Changing a nanobody against a bacterial repeat domain

The target is a bacterial repeat domain-containing protein from Bacteroidota, possibly just one domain of it. All structures and binding outcomes here come from computation, not experiment.

Target sequence: MADTYRIGKDGVKVTFPSSGYTYREGKDGRVVAFPSSGYTYREGKNGRVVAFPSSGYTYREGKDGKVVAFPSSGYTYREGKDGRVIAFPSSGHTYREGKDGRVVAFPSSGYTYREGKDGRVVAFPSSGYTYKENKSGRIVAKKL

Starting nanobody: EVQLVESGGGLVQAGGSLRLSCVASGIIVGLQNMAWYRQPPGNERDWVATIFFGSITYADSVKGRFTVSRDNAKNTLYLQMNSLEPEDTATYYCWDYDDYIWGQGTLVTVSS

Modelled complex:
């Protein structure tokens, strides 16, 4: 199947299959491409279009104006003090809210987390990674 | 901020296989619209594959050889690369369409 593209007002090129797909441009100037059937879309107050399957999904809009879509069952969501919604599986996952007000979700087992001086939680697998704090106070993980 | 860390790159002989991983923090991989890109030495980044709510599309150059998958329990996106050719040599990046974040990159070198 041949590919095609659109460039939004934001200058970002979005490539997608030339048939079976459609696209929308949000007020933020970003093109979002998605399959022509079986999908719907919403535009948040932040001007960003979010596309998702027409059935089996629901959505929430956080105070940040961003729409977040997720499956109607088997998922839950939290809104941090920063106004951002994050969705994650109802079981097998946990979450932490950093001092920056942002919720970070991650698998309940096999993960650890750190909070940097910037107040941001970062979570990666318990082994195979090193954590370092950069000049901005952000924890950055690297694979060993 | 979303962090994406790729791994699994390395030196491999032509005809060989590698599995790349992209582990994420700050997002749930199973809910994100994500892609694999690659940047050959001295060239621009080329699209490799996209996963969009479980629907996967591939660039023509990799169809039948590369497979995208994910493991929600590990919050990881994978790229299985089979029948590797020298032209597949590149730094491979995972990309998050929803947050506009690139991973750190992992180098794949395919030798004859």
């Amino acid at each position: 199947m041949a590919d095609t593209y659109r460039i939004g007002k934001d200058g970002v090129k979005v490539t997608f299959p030339s048939s079976g797909y459609t696209y929308r441009e949000g007020k933020d100037g970003r093109v979002v491409a998605f399959p022509s059937s079986g999908y719907t879309y919403r535009e948040g107050k932040n001007g960003r279009v979010v596309a998702f399957p027409s059935s089996g999904y629901t959505y929430r809009e956080g105070k940040d104006g961003k729409v977040v879509a997720f499956p109607s069952s088997g998922y839950t969501y939290r809104e941090g003090k920063d106004g951002r919604v994050i969705a994650f599986p109802s079981s097998g996952h946990t979450y932490r809210e950093g001092k920056d007000g942002r919720v970070v979700a991650f698998p309940s087992s096999g993960y650890t987390y750190r909070e940097g001086k910037d107040g941001r939680v970062v979570a990666f697998p318990s082994s195979g990674y090193t954590y370092k704090e950069n000049k901005s106070g952000r924890i950055v993980a690297k694979k060993l | 901020e979303v962090q994406l860390v790729e791994s699994g790159g390395g030196l491999v002989q032509a005809g060989g296989s590698l599995r790349l991983s992209c582990v994420a923090s700050g997002i749930i991989v199973g809910l994100q619209n994500m892609a694999w890109y690659r940047q050959p030495p001295g060239n621009e980044r080329d699209w490799v594959a996209t996963i969009f709510f479980g629907s996967i599309t591939y660039a023509d150059s990799v169809k039948g050889r590369f497979t995208v998958s994910r493991d929600n329990a590990k919050n990881t996106l994978y790229l299985q690369m089979n029948s590797l050719e020298p032209e597949d040599t590149a730094t491979y990046y995972c990309w998050d369409y929803d947050d506009y974040i690139w991973g750190q990159g992992t180098l794949v070198t395919v030798s004859s």

Numbering runs sequentially along each chain, with no antibody scheme. The nanobody lies along the target's repeating strands. Its framework covers target Phe124 and Tyr129, while in CDR1, Ile28 meets target Phe88 and Leu31 meets target Phe70 and Tyr75. CDR2 sets Phe52 and Phe53 among further aromatic rings, and CDR3 faces target Arg30, Arg48, Lys66 and Arg84. Each candidate is compared with the working design, the best so far.

1. What happens with F53S and S55G in CDR2, plus D98I and Y100F in CDR3? Result: the calculation strongly disfavors them. No reliable pose emerges. Serine cannot replace the ring that binder Phe53 lays against target Phe52, Pro53 and Tyr57, and Phe100 lacks the hydroxyl of the tyrosine that bonded to target Arg30. Either loss could matter.

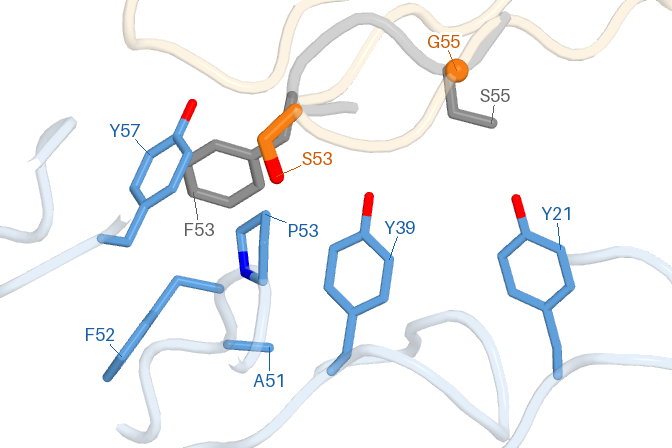
F53S and S55G overlaid on the earlier pose near target Tyr39, Phe52 and Tyr57, with old side chains gray, new ones orange and target residues blue. Only one of the repeated predictions is pictured each time, with dashes for its possible hydrogen bonds; the text follows the consensus of the predictions, so the two can differ.

2. How do G26T in CDR1, F53W, D99H and Y100W fare? Result: this candidate is disfavored. Its placement is too uncertain to read new contacts. One possible cost is the negative charge of binder Asp99, which formed salt bridges with target Lys66 and Arg84.

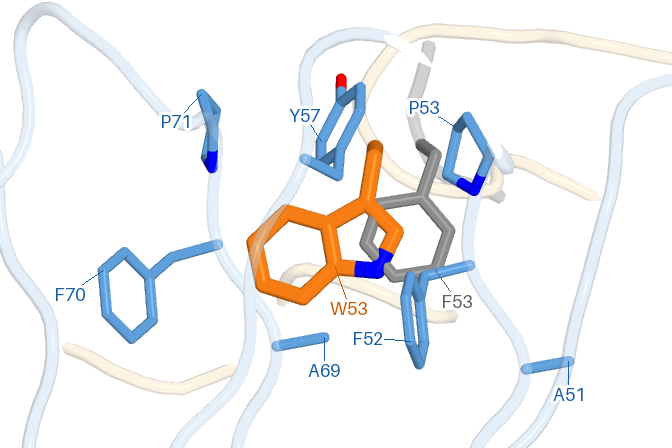
F53W beside target Phe52, Pro53 and Tyr57.

3. What about two acids, G54D in CDR2 and Y97E in CDR3? Result: the calculation favors the pair, which enters the working design. Neither old residue had a steady contact. Now binder Asp54 grazes target Tyr39, the backbone of Glu97 bonds to target Arg30, and binder Ser55 gains a hydrogen bond to target Tyr21. An acid plausibly suits the arginines facing CDR3, though neither change is tested alone.

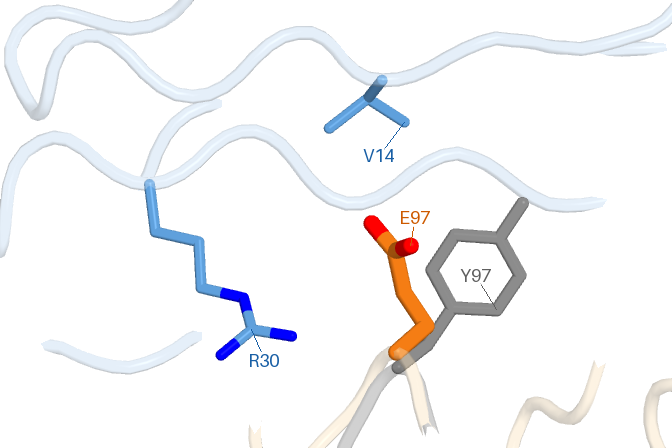
Y97E with target Val14 and Arg30.

4. What do larger side chains, L31F and F53W, do? Result: they are heavily disfavored. Binder Phe31 trades target Phe70 for Pro71, Phe88 and Pro89, while Trp53 leaves target Tyr39 for Ala69 and Phe70. Backbone bonds to target Tyr39 and Arg30 disappear, suggesting that the bulk unsettles the fit.

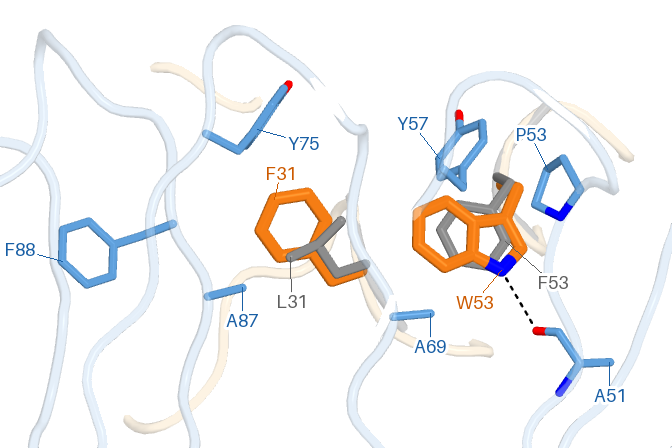
F53W and L31F among target Pro53, Tyr57, Tyr75 and Phe88.

5. How does G26S do alongside F53M? Result: the calculation disfavors it. Binder Ser26 only skims the target, as glycine did. Met53 keeps target Pro53 and Tyr57 but loses Tyr39 and Phe52, so a flexible chain may cover this patch less well than a ring.

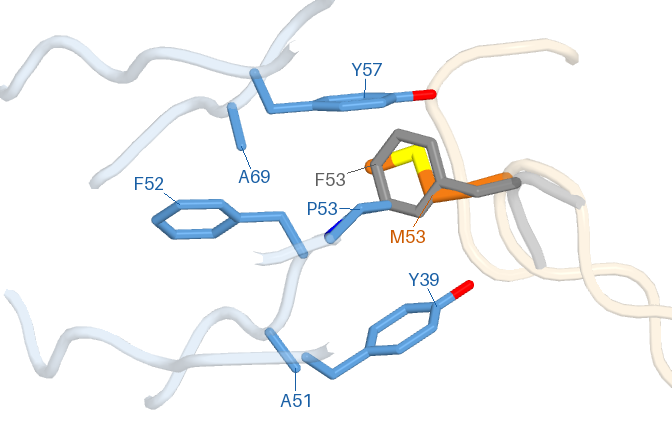
F53M near target Tyr39, Phe52, Pro53 and Tyr57.

6. And F52L with F53Y in CDR2? Result: this pair is favored and carried forward. Binder Leu52 keeps target Phe34 and Tyr39 but gives up Ala51. Tyr53 holds target Phe52, Pro53 and Tyr57 but leaves Tyr39. The contacts show no obvious reason for the gain.

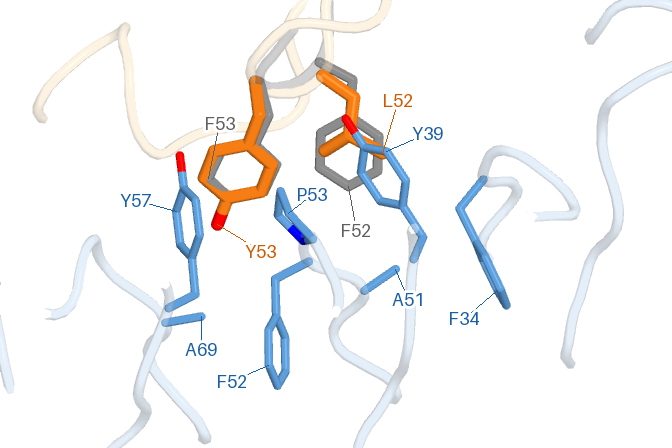
F53Y and F52L with target Phe34, Tyr39, Phe52 and Tyr57.

7. What follows from Y53F and Y100N? Result: the combination is disfavored by the calculation. The nanobody adopts a different pose, with its Phe53 on target Phe34, Pro35 and Tyr39. Binder Tyr100 had bonded to target Asp10 and Arg30 and leaned on Val12, whereas the shorter asparagine finds no lasting partner.

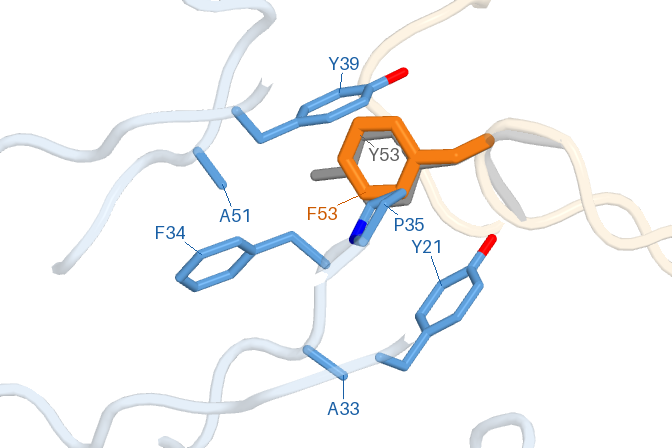
Y53F near target Phe34, Pro35 and Tyr39, with the old binder overlaid on the new pose.

8. How does CDR3 respond to D99T and Y100L? Result: the calculation prefers the working design. Neutral Thr99 loses the salt bridge to target Lys66. Binder Leu100 still rests on target Val12 and Arg30, but its side chain cannot hydrogen-bond. Framework contacts with target Phe124 also slip.

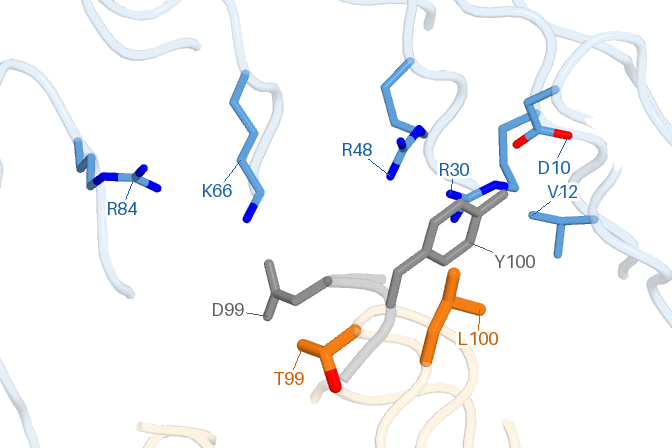
Y100L and D99T with target Val12, Arg30 and Lys66.

9. What comes of G26L, L31F, Y53V and Y100W together? Result: they are strongly disfavored. Binder Leu26 gains packing on target Ile86 and Val104, but Phe31 loses the leucine's contacts, Val53 misses target Phe52, and Trp100 keeps only packing on target Arg30. Much of the framework also leaves target Phe124. With losses so scattered, no one change can be blamed.

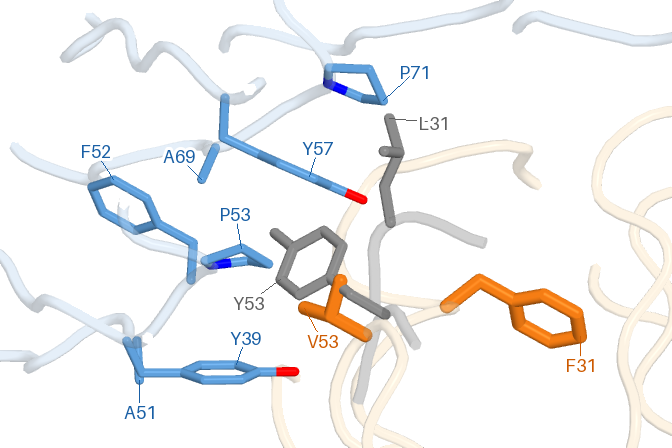
Y53V and L31F near target Phe52, Pro53, Tyr57 and Pro71.

10. What about L31Y with Y100D? Result: the calculation goes heavily against them. Binder Asp100 forms a salt bridge with target Arg30 but loses Val12 and Asp10. Tyr31 abandons target Phe70 and Tyr75 for the next repeat, around Phe88 and His93, perhaps because it does not fit the leucine's niche.

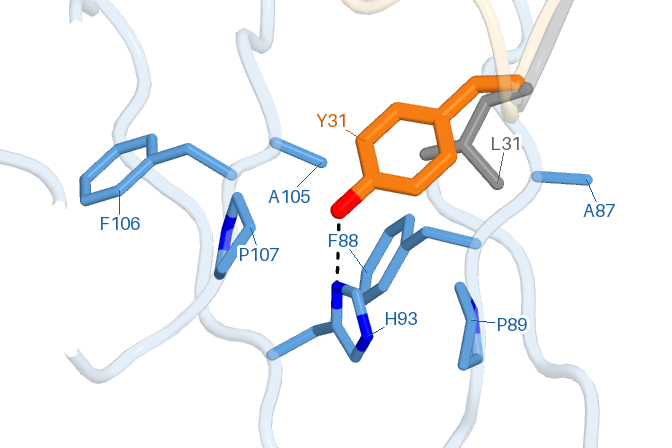
L31Y with target Phe88, Pro89 and His93, the old binder overlaid on the new pose.

11. How do I28Q, L31V, Y53L and D99P fare? Result: the set is disfavored by a wide margin. Binder Gln28 adds hydrogen bonds to target His93 and Ala105, and Leu53 keeps the tyrosine's partners. However, the shorter Val31 loses target Ala87, and Pro99 drops the salt bridge to target Lys66. New polar contacts apparently do not compensate.

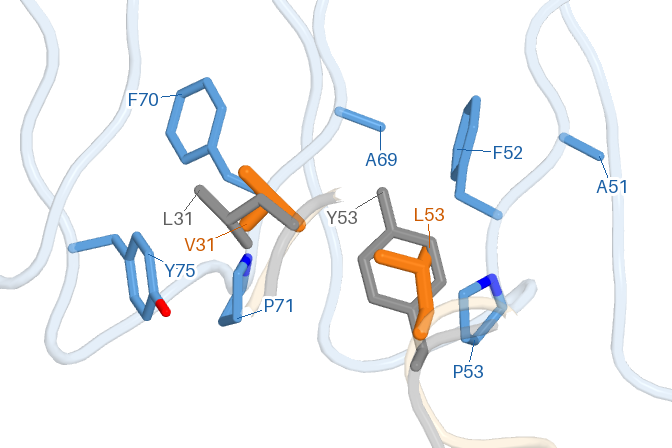
Y53L and L31V beside target Phe52, Pro53, Phe70 and Tyr75.

12. What do D54P and T57Q do in CDR2? Result: the calculation strongly disfavors them. Binder Gln57 touches target Pro17 and Tyr21 as threonine did, and Pro54, like the aspartate, makes only glancing contact. Neighboring binder Tyr53 comes off target Phe52, Pro53 and Tyr57, possibly because proline constrains the loop.

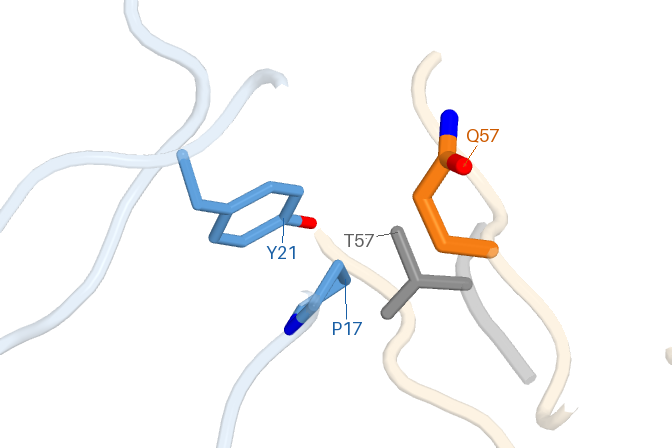
T57Q against target Pro17 and Tyr21.

13. What if Q32F in CDR1 is combined with Y53F, T57R and Y100N? Result: this candidate is favored and becomes the working design. Binder Arg57 extends the threonine's packing to target Phe16 and bonds to the backbone of Thr15. Phe53 adds target Ala69, and binder Asp98 gains a salt bridge with target Arg48. Previously idle position 32 now brushes target Lys66 and Arg84, while Asn100 only grazes target Arg30. Y53F and Y100N were disfavored in candidate 7, so Q32F, T57R or both make the difference. The contacts hint at the arginine.

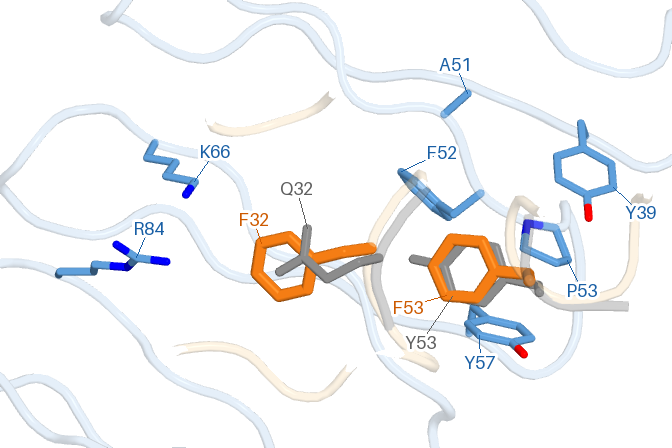
Y53F and Q32F with target Phe52, Tyr57, Lys66 and Arg84.

14. How do F53H and E97W compare? Result: they are sharply disfavored. Binder His53 loses target Ala69 but adds hydrogen bonds to Ala51 and Tyr57. Trp97 keeps its backbone bond and packs on target Arg30, Val31 and Arg48. Removing an acid here, along with the lost salt bridge from binder Asp98 to target Arg48, may outweigh those gains.

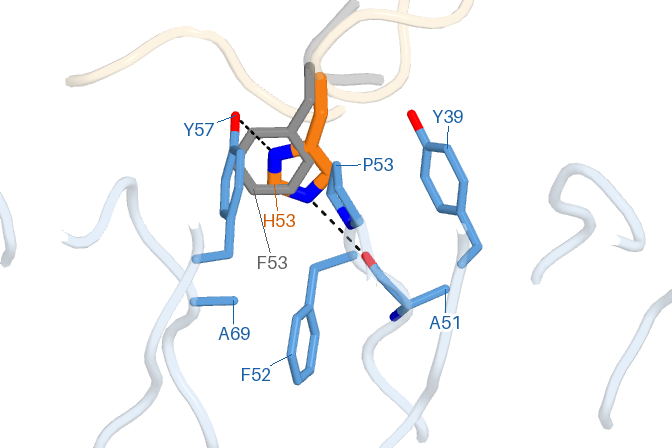
F53H among target Ala51, Phe52, Pro53 and Tyr57.

15. What happens in CDR1 with G26D and L31W? Result: the calculation finds the pair far less favorable. Binder Asp26 remains at the fringe. Trp31 has no steady contact where leucine met target Phe70, Tyr75 and Ala87, suggesting it is too big. The framework also loses contacts with target Phe124 and Tyr129.

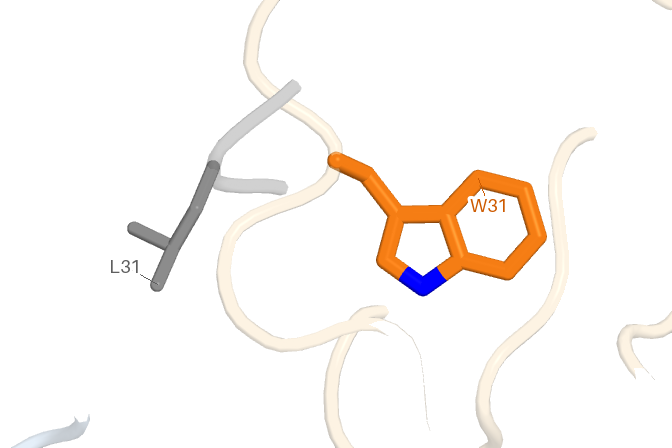
L31W with the old binder overlaid on the new pose, and no target residue close enough to draw.

16. What about replacing acids through D54L and E97I? Result: this is strongly disfavored. Both positions keep their backbone bonds, and binder Leu54 gains target Pro53. But the aspartate's side-chain bond to target Tyr39 is gone, as is the charge near target Arg30. Backbone bonding alone seems insufficient.

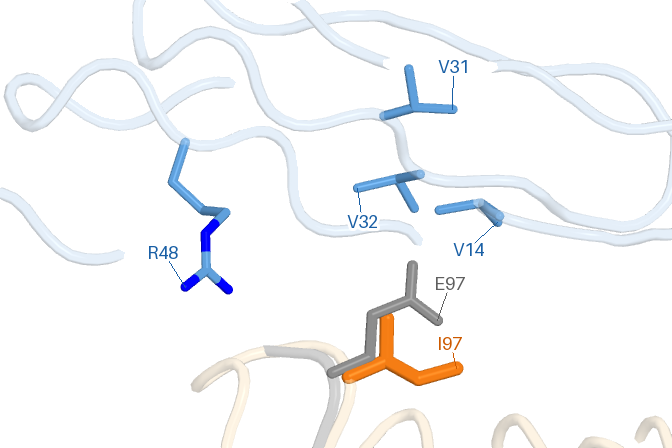
E97I near target Val14, Val31 and Arg48.

17. How does L31W fare with S55F? Result: again, the calculation heavily disfavors the candidate. The pose shifts, binder Trp31 finds no stable partner, and Ile28 leaves target Phe88 and Ala105. Binder Phe55 packs on target Tyr21 and Pro35 but loses the serine's bonds to Tyr21 and Tyr39.

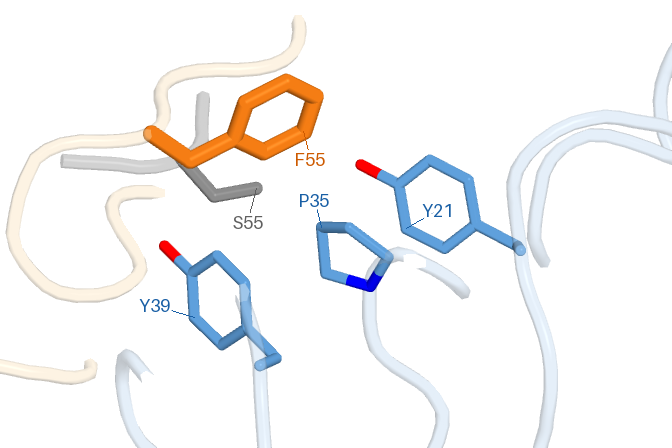
S55F with target Tyr21, Pro35 and Tyr39.

18. What do I27Y in CDR1 and E97W bring? Result: they are disfavored by a large margin. Binder Tyr27 stays peripheral, like the isoleucine, and Trp97 packs on target Arg30 but offers it no opposite charge. The pose moves, breaking framework bonds to the backbone of target Ala123 and Ala141.

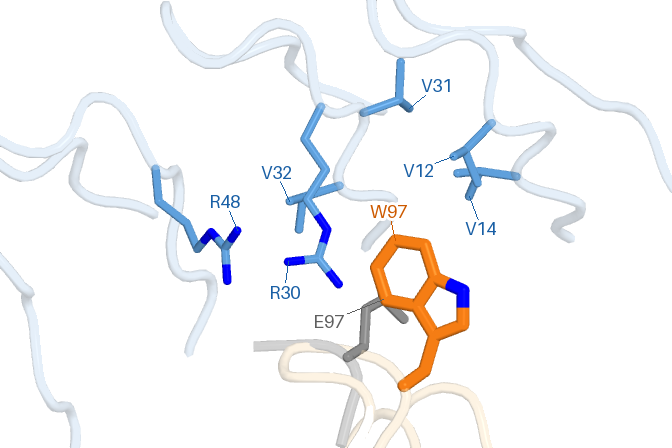
E97W beside target Arg30, Val31 and Arg48.

Candidate 13 is the best overall, strongly favored over the start and with a confidently predicted interface. It carries Q32F, F52L, G54D, T57R, Y97E and Y100N, with position 53 back to phenylalanine.

Final sequence: EVQLVESGGGLVQAGGSLRLSCVASGIIVGLFNMAWYRQPPGNERDWVATILFDSIRYADSVKGRFTVSRDNAKNTLYLQMNSLEPEDTATYYCWDEDDNIWGQGTLVTVSS

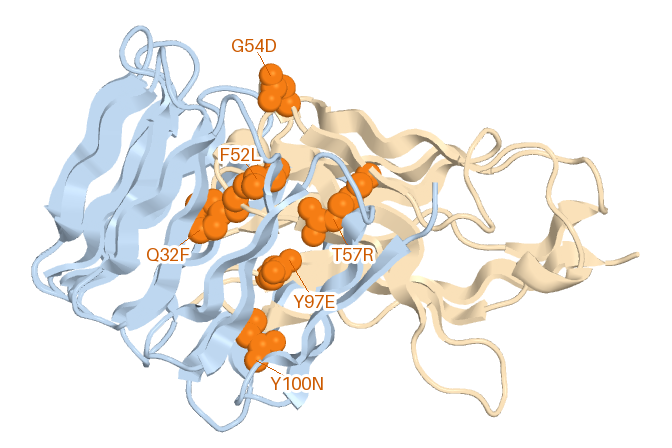
The final complex, target pale blue and binder pale orange, with side chains that differ from the start as orange spheres.

So what does this target want? Changes always came in groups, so single-position preferences are inferences. The predictions favor moderately sized hydrophobic side chains along its aromatic repeats: binder Ile28 on target Phe88, Leu31 on target Phe70 and Tyr75, Leu52 on target Phe34 and Tyr39, and phenylalanine or tyrosine at 53 on target Phe52, Pro53 and Tyr57. Binder Gln3, Val5, Val23 and Ser25 anchor the framework around target Phe124.

They also favor small hydrogen-bonding residues, binder Asp54 and Ser55, at target Tyr39 and Tyr21, and a long Arg57 reaching target Thr15 and Phe16. In CDR3, acids at 97, 98 and 99 face target Arg30, Arg48, Lys66 and Arg84, while the ring at binder position 100 can be spared in the right company.

The predictions argue against aromatic bulk at binder position 31, replacing Gly26, proline at 54, and giving up the CDR3 acids for hydrophobic packing.